Biochemist: The target is trans-aconitate 2-methyltransferase from Mycobacterium sp.: MWNPEAYLSFADHRGRPFFDLLARVGADAPRRVVDLGCGPGNLTVVLRHRWPEAVVEAWDNSPEMVAAARERGVQANLGDVRGWSPQPDTDVVLSNATLQWVPEHPELLTRWAGALAAGSWLAMQVPGNFDAPSHQAVRRLADREPWAPLLHDIPFRVGKVVETPADYAALLTDAGCSVDAWETTYIHELTDAHPVLEWITGTALRPVRSRLTDEQWDRFRAELIPLLDEAYPVRADGRTFFPFRRVFVVARTG

The starting minibinder is: RVYVDMDEGIRVYDEDDKIIYEMSKEELEEKALEVLAHGMTKKFLQVNLKHKKTGEYGVLLVRL

Predicted starting complex, target first:
Amino acid sequence: MWNPEAYLSFADHRGRPFFDLLARVGADAPRRVVDLGCGPGNLTVVLRHRWPEAVVEAWDNSPEMVAAARERGVQANLGDVRGWSPQPDTDVVLSNATLQWVPEHPELLTRWAGALAAGSWLAMQVPGNFDAPSHQAVRRLADREPWAPLLHDIPFRVGKVVETPADYAALLTDAGCSVDAWETTYIHELTDAHPVLEWITGTALRPVRSRLTDEQWDRFRAELIPLLDEAYPVRADGRTFFPFRRVFVVARTG
Amino acid sequence: RVYVDMDEGIRVYDEDDKIIYEMSKEELEEKALEVLAHGMTKKFLQVNLKHKKTGEYGVLLVRL
């Protein structure tokens, strides 16, 4: 007899941290589950299968992402997480790879924890690789001629962009939560030409892309390649190993 | 109640210890799956997986 209550899904490497986060959220029958920074909604649909009786509320500040999520049947809303507050029936708040873009997120986490009913779940994952050689290479190149005058106003993030697991644990414990906080370094095995460049094009290089013409962008990427190849050498077997640290917090409100 | 065991397969039992979900050891081996992590509540099992041959990461959700 086959179990009709089972759901199996595969995702690329971006899904793994979300699955790792979600596995630690112990909500049984939440009324409302919120996905802050839902992107195109491909992971948001997993929440519908995890909690089929819940209202799944989703937010993203990109009109393109909201449109893609809506095409997937996700009830996605366009908005900035800075202005978001929980509805009274909110039992789970998740944010995956989003809050690193919001400098005030420690204050937001505290505010949300205080606004949620006792026994609610607040969970987030953020990249913690902002001082990695990949990010250092981008900052060094952006500071050289001819790029410096074009990129001078980008507030490149250095140092403490996100908190440590211990600092998130302290923050949310002081807000009255019980907290499970940790980090994982994922070792990505990449085989494409210039695979670290392609990886950071969608993340660390977004502010750079927005300042450059297509021609300037092509030149910037070409100049970045040797810096990245030095930091992340291609092995004799054709693989590049790319370590990627991520920080996780799962808090239950008190 | 839910048991995940790479040597025995995946089995989910109700409160009366009747099996309500099963993936045999043979199915795990055929699919070349590696169980990486799981989470469990009274109503739910999550099993995080890696496909041994393709390397794809996946999730199995089982309602109890």

Structural biologist: All the structures and outcomes here come from computation, not from an assay.

Biochemist: What does K42P do? The binder's loop residue Lys42 only grazes target Asp28.

Structural biologist: It is predicted to impair binding severely, and no reliable complex emerges. So slight a contact hardly explains that, though proline may restrict the loop in a way this sequence cannot accommodate. The starting design remains the incumbent.

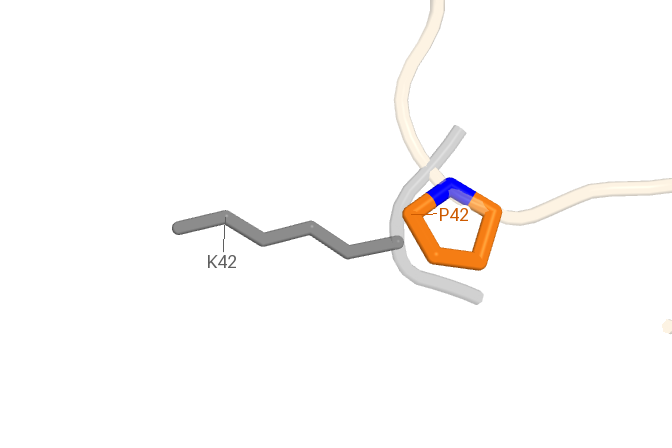
The K42P site, with no target residue near enough to draw; close-ups show old side chains in gray, new ones in orange and target residues in blue. Only one of the repeated predictions is pictured each time, with dashes for its possible hydrogen bonds; the discussion ignores those that don't recur across predictions.

Biochemist: And Q46F? Binder Gln46 hydrogen-bonds to the backbone of target Phe19 and lies against Leu22 and Ala23 in the same helix.

Structural biologist: Predicted binding is impaired, so the substitution is dropped. The new ring rests against target Arg50 instead. Phenylalanine has no side-chain group to make that hydrogen bond, which probably contributes.

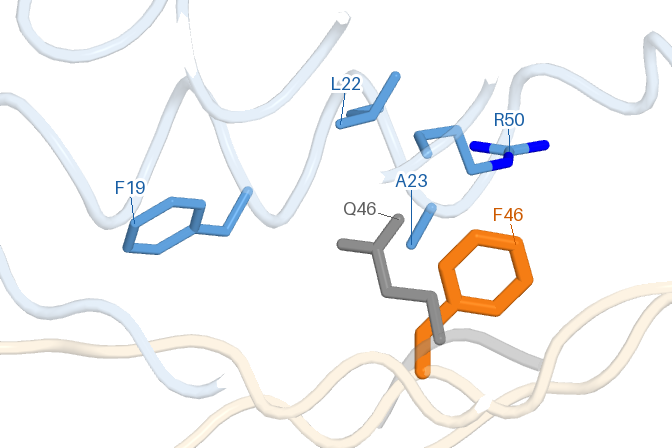
Q46F with target Phe19, Leu22, Ala23 and Arg50.

Biochemist: On the same binder strand, Phe44 leans on target Arg50. How does F44T fare?

Structural biologist: It is predicted to impair binding greatly, leaving the binder's placement uncertain. A small, polar threonine may cover the arginine's hydrocarbon stem poorly.

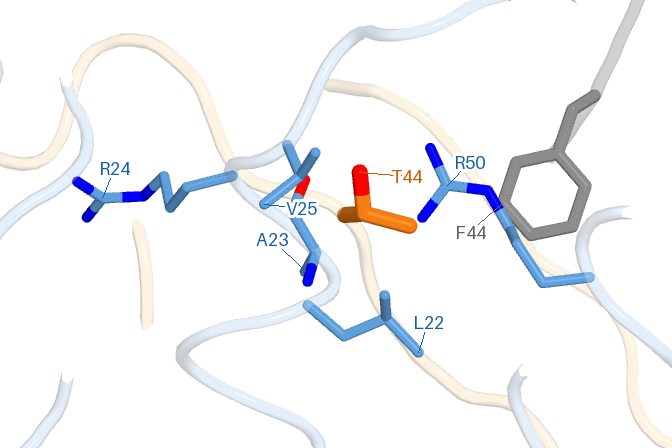
F44T superimposed on the earlier pose, with target Leu22, Ala23, Arg24, Val25 and Arg50.

Biochemist: What about E56D, in the binder's sixth strand, where Glu56 touches target Phe10?

Structural biologist: Predicted binding is essentially unchanged, and the incumbent stays. Aspartate keeps both the charge and the contact. A salt bridge from binder Arg63 to target Glu5 disappears, apparently at little cost.

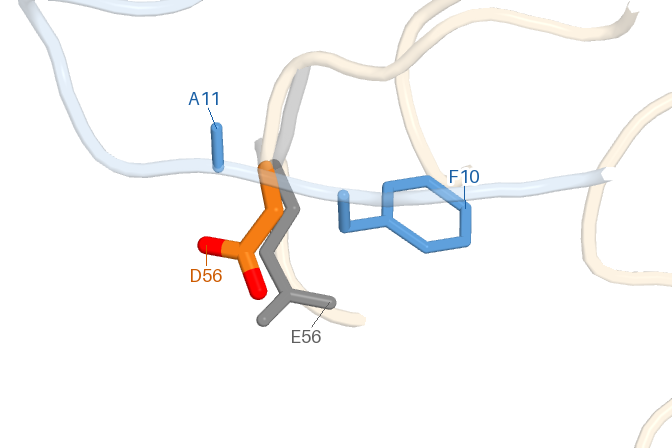
E56D beside target Phe10 and Ala11.

Biochemist: F44D replaces the binder ring against target Arg50 with an acid. What follows?

Structural biologist: A large impairment of binding is predicted, with no dependable pose. Opposite charges do not guarantee a salt bridge. Together with threonine, this suggests that the position needs nonpolar surface.

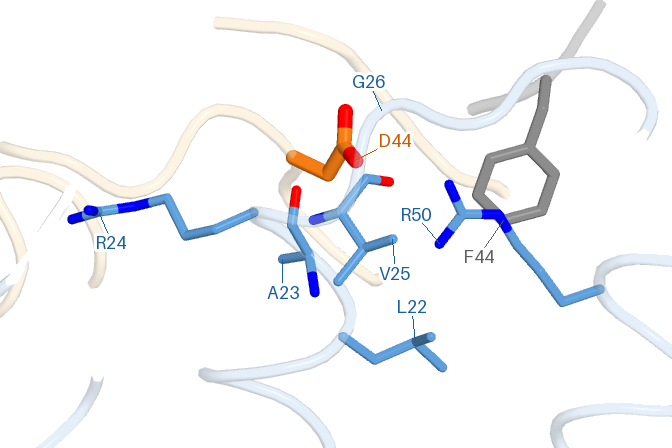
F44D superimposed on the earlier pose, with target Leu22 through Gly26 and Arg50.

Biochemist: Binder Asn48 sits against target Phe19, hydrogen-bonding to its backbone and to target Asp20. What happens with N48Q?

Structural biologist: This mutant is predicted to impair binding sharply, and it cannot be placed with confidence. The amide survives, but an extra methylene probably pushes it out of register with its partners.

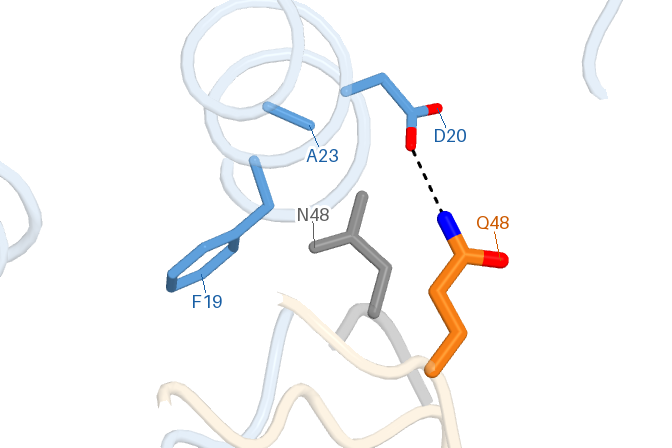
N48Q with target Phe19, Asp20 and Ala23.

Biochemist: And M23F? Met23, in the binder's third strand, has no consistent contact with the target.

Structural biologist: It is predicted to improve binding greatly, and this mutant becomes the incumbent. The phenylalanine has no consistent contact either. Elsewhere, binder Lys43 gains a backbone hydrogen bond to target Asp28, binder Gln46 bonds to target Arg50, and binder Arg63 switches its salt bridge from target Glu5 to Glu53. The ring may adjust the binder's own packing and thus how its sheet meets the target.

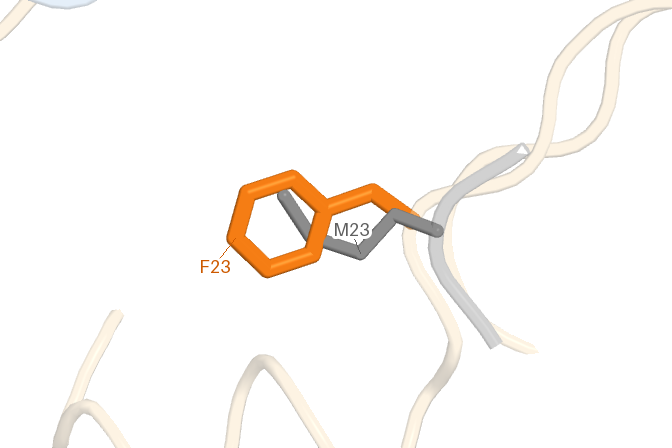
The M23F site, with no target residue near enough to draw.

Biochemist: What of L49A, V59W, L61F and V62L together? Binder Val59 and Leu61 pair with the backbones of target Ser9 and Tyr7, and between them touch target Tyr7, Phe19, Val46, His49 and Arg50. Binder Leu49 and Val62 only brush the target's N-terminal stretch.

Structural biologist: The set is predicted to impair binding heavily. Both new rings reach the target's helices, but their backbone pairing is gone, and binder Leu60 loses target Leu8. Bulk may pry the strands apart, although no single substitution can be blamed.

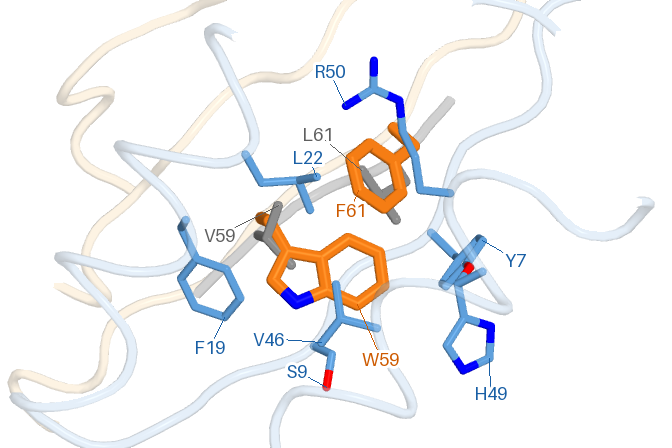
V59W and L61F with target Tyr7, Ser9, Phe19, Val46, His49 and Arg50.

Biochemist: How does K42P behave with M23F present? Binder Lys42 still just skims target Asp28.

Structural biologist: Again it is predicted to impair binding severely. The proline makes no lasting contact, binder Thr41 leaves target Gly26, and binder Thr41 and Lys43 lose hydrogen bonds to target Asp28. The loop seems to be distorted in this setting.

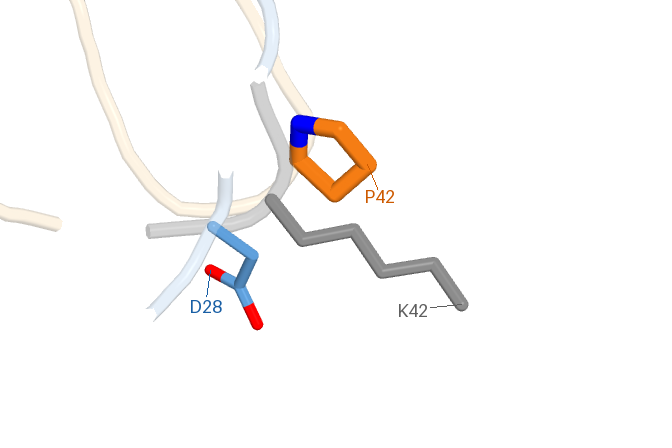
K42P beside target Asp28.

Biochemist: Now take H38Y, G39S, K42P and F44V. In the binder, His38 has no steady partner, Gly39 and Lys42 graze target Ala23 and Asp28 respectively, and Phe44 lies against target Arg50 and Pro52.

Structural biologist: Together they are predicted to improve binding, and all four join M23F in the incumbent. Binder Ser39 touches target Ala23 and hydrogen-bonds to its backbone, Pro42 settles against target Asp28, and Val44 keeps a nonpolar contact with target Arg50. Binder Tyr38 finds no regular partner. The credit cannot be divided, but the neighboring changes apparently accommodate a proline that is harmful alone.

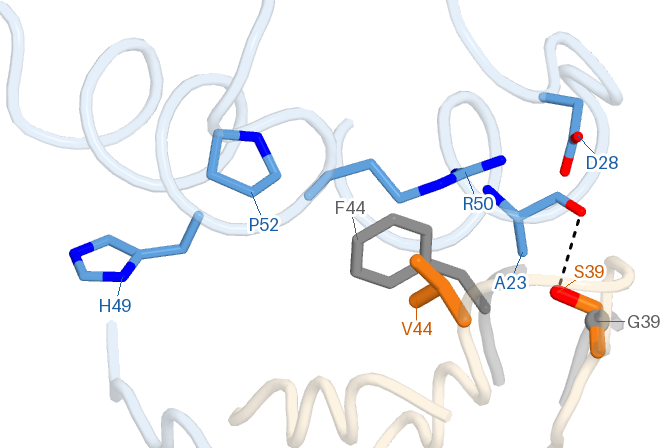
F44V and G39S with target Ala23, Asp28, His49, Arg50 and Pro52.

Biochemist: What about L36H, N48L, H51V and G58N? Binder Asn48 bonds to target Phe19 and Asp20, and binder His51 touches target Phe10. Binder Leu36 grazes target Arg16, as binder Gly58 does target Ser9, Phe10 and Phe19.

Structural biologist: Predicted binding is greatly impaired, without a trustworthy complex to inspect. Leucine cannot make the asparagine's side-chain hydrogen bonds, which is a plausible cause, but the other substitutions may matter too.

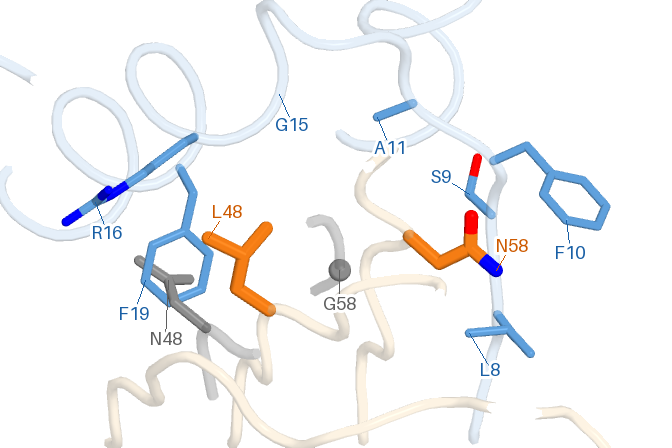
N48L and G58N with target Ser9, Phe10, Arg16 and Phe19.

Biochemist: Leu33, in the binder's fourth strand, meets target Phe10. What does L33M do?

Structural biologist: It leaves predicted binding about the same and is not kept. Methionine meets the same ring, so either hydrophobic side chain seems adequate.

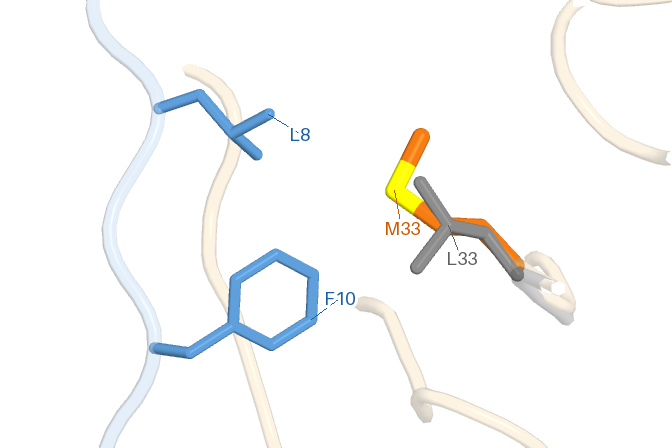
L33M with target Leu8 and Phe10.

Biochemist: And Y57T, G58D, L60G and L61E, along the binder's sixth strand? Tyr57 pairs with target Ala11 and touches target His13, Arg16 and Phe19. Gly58 makes only light contacts, Leu60 covers target Leu8, and Leu61 meets target Tyr7, His49 and Arg50.

Structural biologist: They are predicted to impair binding drastically, and the pose is unresolved. Removing nonpolar surface, adding charges and introducing a flexible glycine could each undermine the strand pairing.

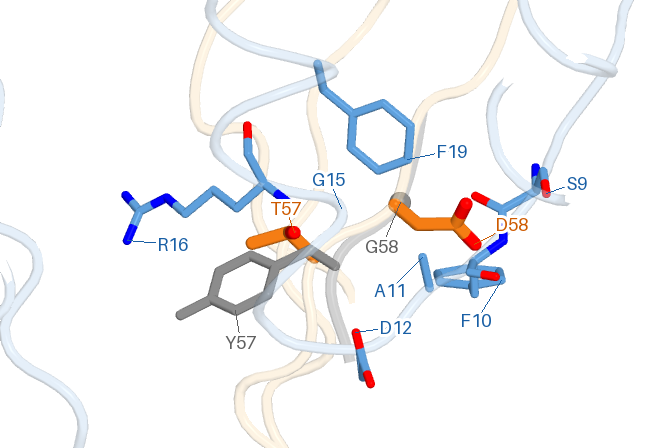
Y57T and G58D superimposed on the earlier pose, with target Ser9, Phe10, Ala11, Arg16 and Phe19.

Biochemist: Binder Gln46 now bonds to target Arg50 as well as the target's Phe19 backbone. How does Q46Y fare?

Structural biologist: It is predicted to impair binding strongly. Tyrosine keeps the backbone bond and lies against target Phe19, Leu22 and Ala23, but loses Arg50. Binder Asn48 also loses its bond to target Phe19, while binder Ser39 and Thr41 lose packing. As with phenylalanine, a ring seems to fit poorly where a slender amide serves.

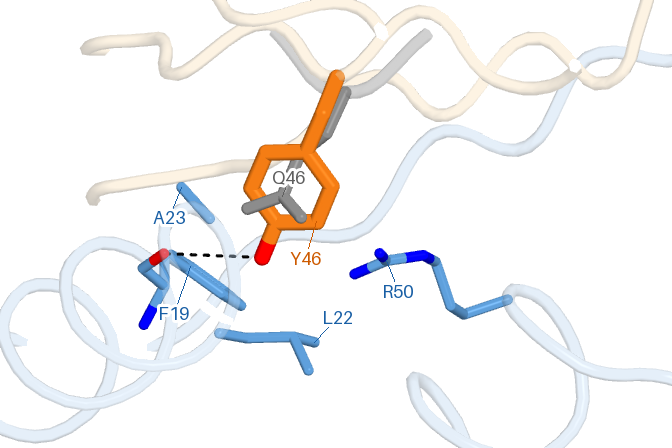
Q46Y with target Phe19, Leu22, Ala23 and Arg50.

Biochemist: What comes of E56P, Y57M, L61V and R63A? Binder Glu56 touches target Phe10 and Ala11. Binder Tyr57, Leu61 and Arg63 pair with target Ala11, Tyr7 and Glu5, and reach target residues including His13, His49 and Pro52.

Structural biologist: The prediction is a major impairment of binding. Those backbone bonds all persist, but the His13, His49 and Pro52 contacts vanish, and the proline hardly reaches the target. Strand pairing alone appears insufficient, though the individual costs are unknown.

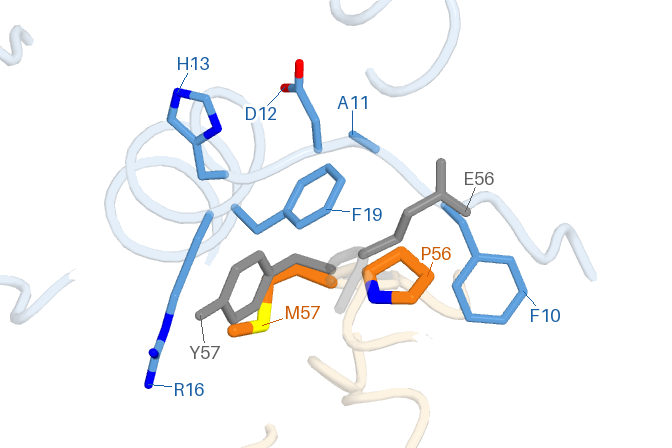
Y57M and E56P with target Phe10, Ala11, His13, Arg16 and Phe19.

Biochemist: And K18E, at a binder loop position with no stable target contact?

Structural biologist: No real change in binding is predicted, so the lysine stays. Glutamate does not engage the target either, which probably explains why reversing the charge matters so little.

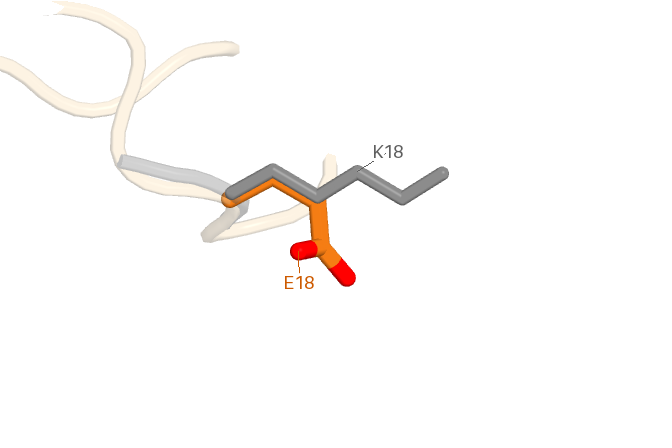
The K18E site, with no target residue near enough to draw.

Biochemist: What about I20Y, K43Y, Y57Q and L60H? In the binder, Ile20 touches target Trp2 and Pro4, Lys43 meets target Asp28, Tyr57 spans target His13, Arg16 and Phe19, and Leu60 covers target Leu8.

Structural biologist: This mutant is predicted to impair binding severely. Binder Tyr43 and His60 add hydrogen bonds to target Asp28 and the target's Tyr7 backbone. However, binder Tyr20 loses target Trp2, and binder Gln57 loses target His13 and Phe19. The lost packing may outweigh the new bonds.

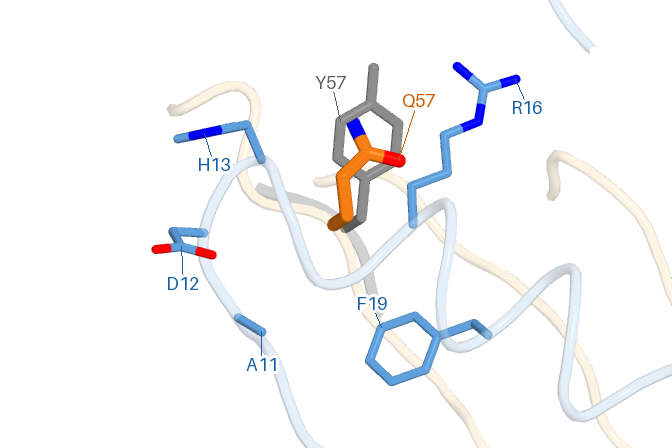
Y57Q with target Ala11, Asp12, His13, Arg16 and Phe19.

Biochemist: What does I20V do, where binder Ile20 rests on target Trp2 and Pro4?

Structural biologist: Predicted binding holds about level, and the incumbent stands. Valine keeps only the Trp2 contact, suggesting that the one with Pro4 contributes little.

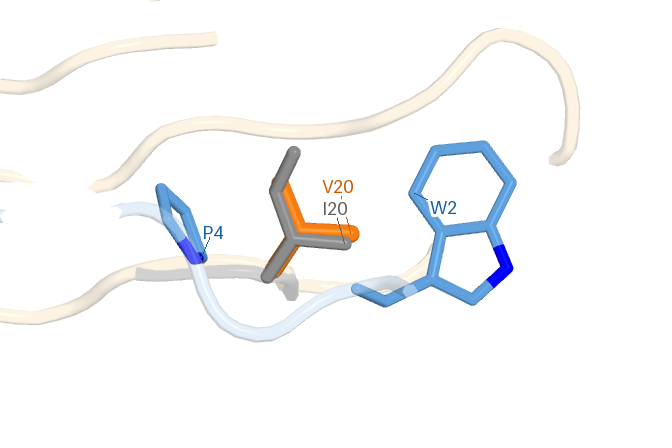
I20V with target Trp2 and Pro4.

Biochemist: Which design is best overall?

Structural biologist: The one carrying M23F, H38Y, G39S, K42P and F44V, which has a confidently modelled interface and is predicted to bind far better than the start: RVYVDMDEGIRVYDEDDKIIYEFSKEELEEKALEVLAYSMTPKVLQVNLKHKKTGEYGVLLVRL

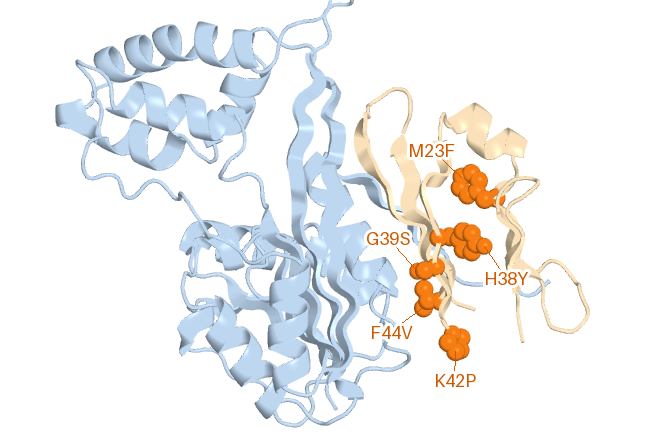
The whole final complex, with the target pale blue, the binder pale orange and side chains that differ from the start as orange spheres.

Biochemist: So what does this target want from a binder?

Structural biologist: The predictions favor a strand whose positions 57, 59, 61 and 63 pair with the backbone of target Ala11, Ser9, Tyr7 and Glu5. That strand also supplies packing, through an aromatic Tyr57 and aliphatic Val59, Leu60 and Leu61, although the evidence for these comes from combined substitutions. Against the target helix bearing Phe19 and Asp20, they favor amides of particular lengths, binder Gln46 and Asn48.

They also favor phenylalanine at binder position 23, apparently acting indirectly, and Tyr38, Ser39, Pro42 and Val44 as a group. Conservative changes at binder positions 20, 33 and 56 are tolerated, as is charge reversal at 18. They argue against rings at 46, a longer amide at 48, small polar residues at 44, proline at 42 without its accompanying substitutions, and wholesale enlargement or trimming of the side chains on the pairing strand.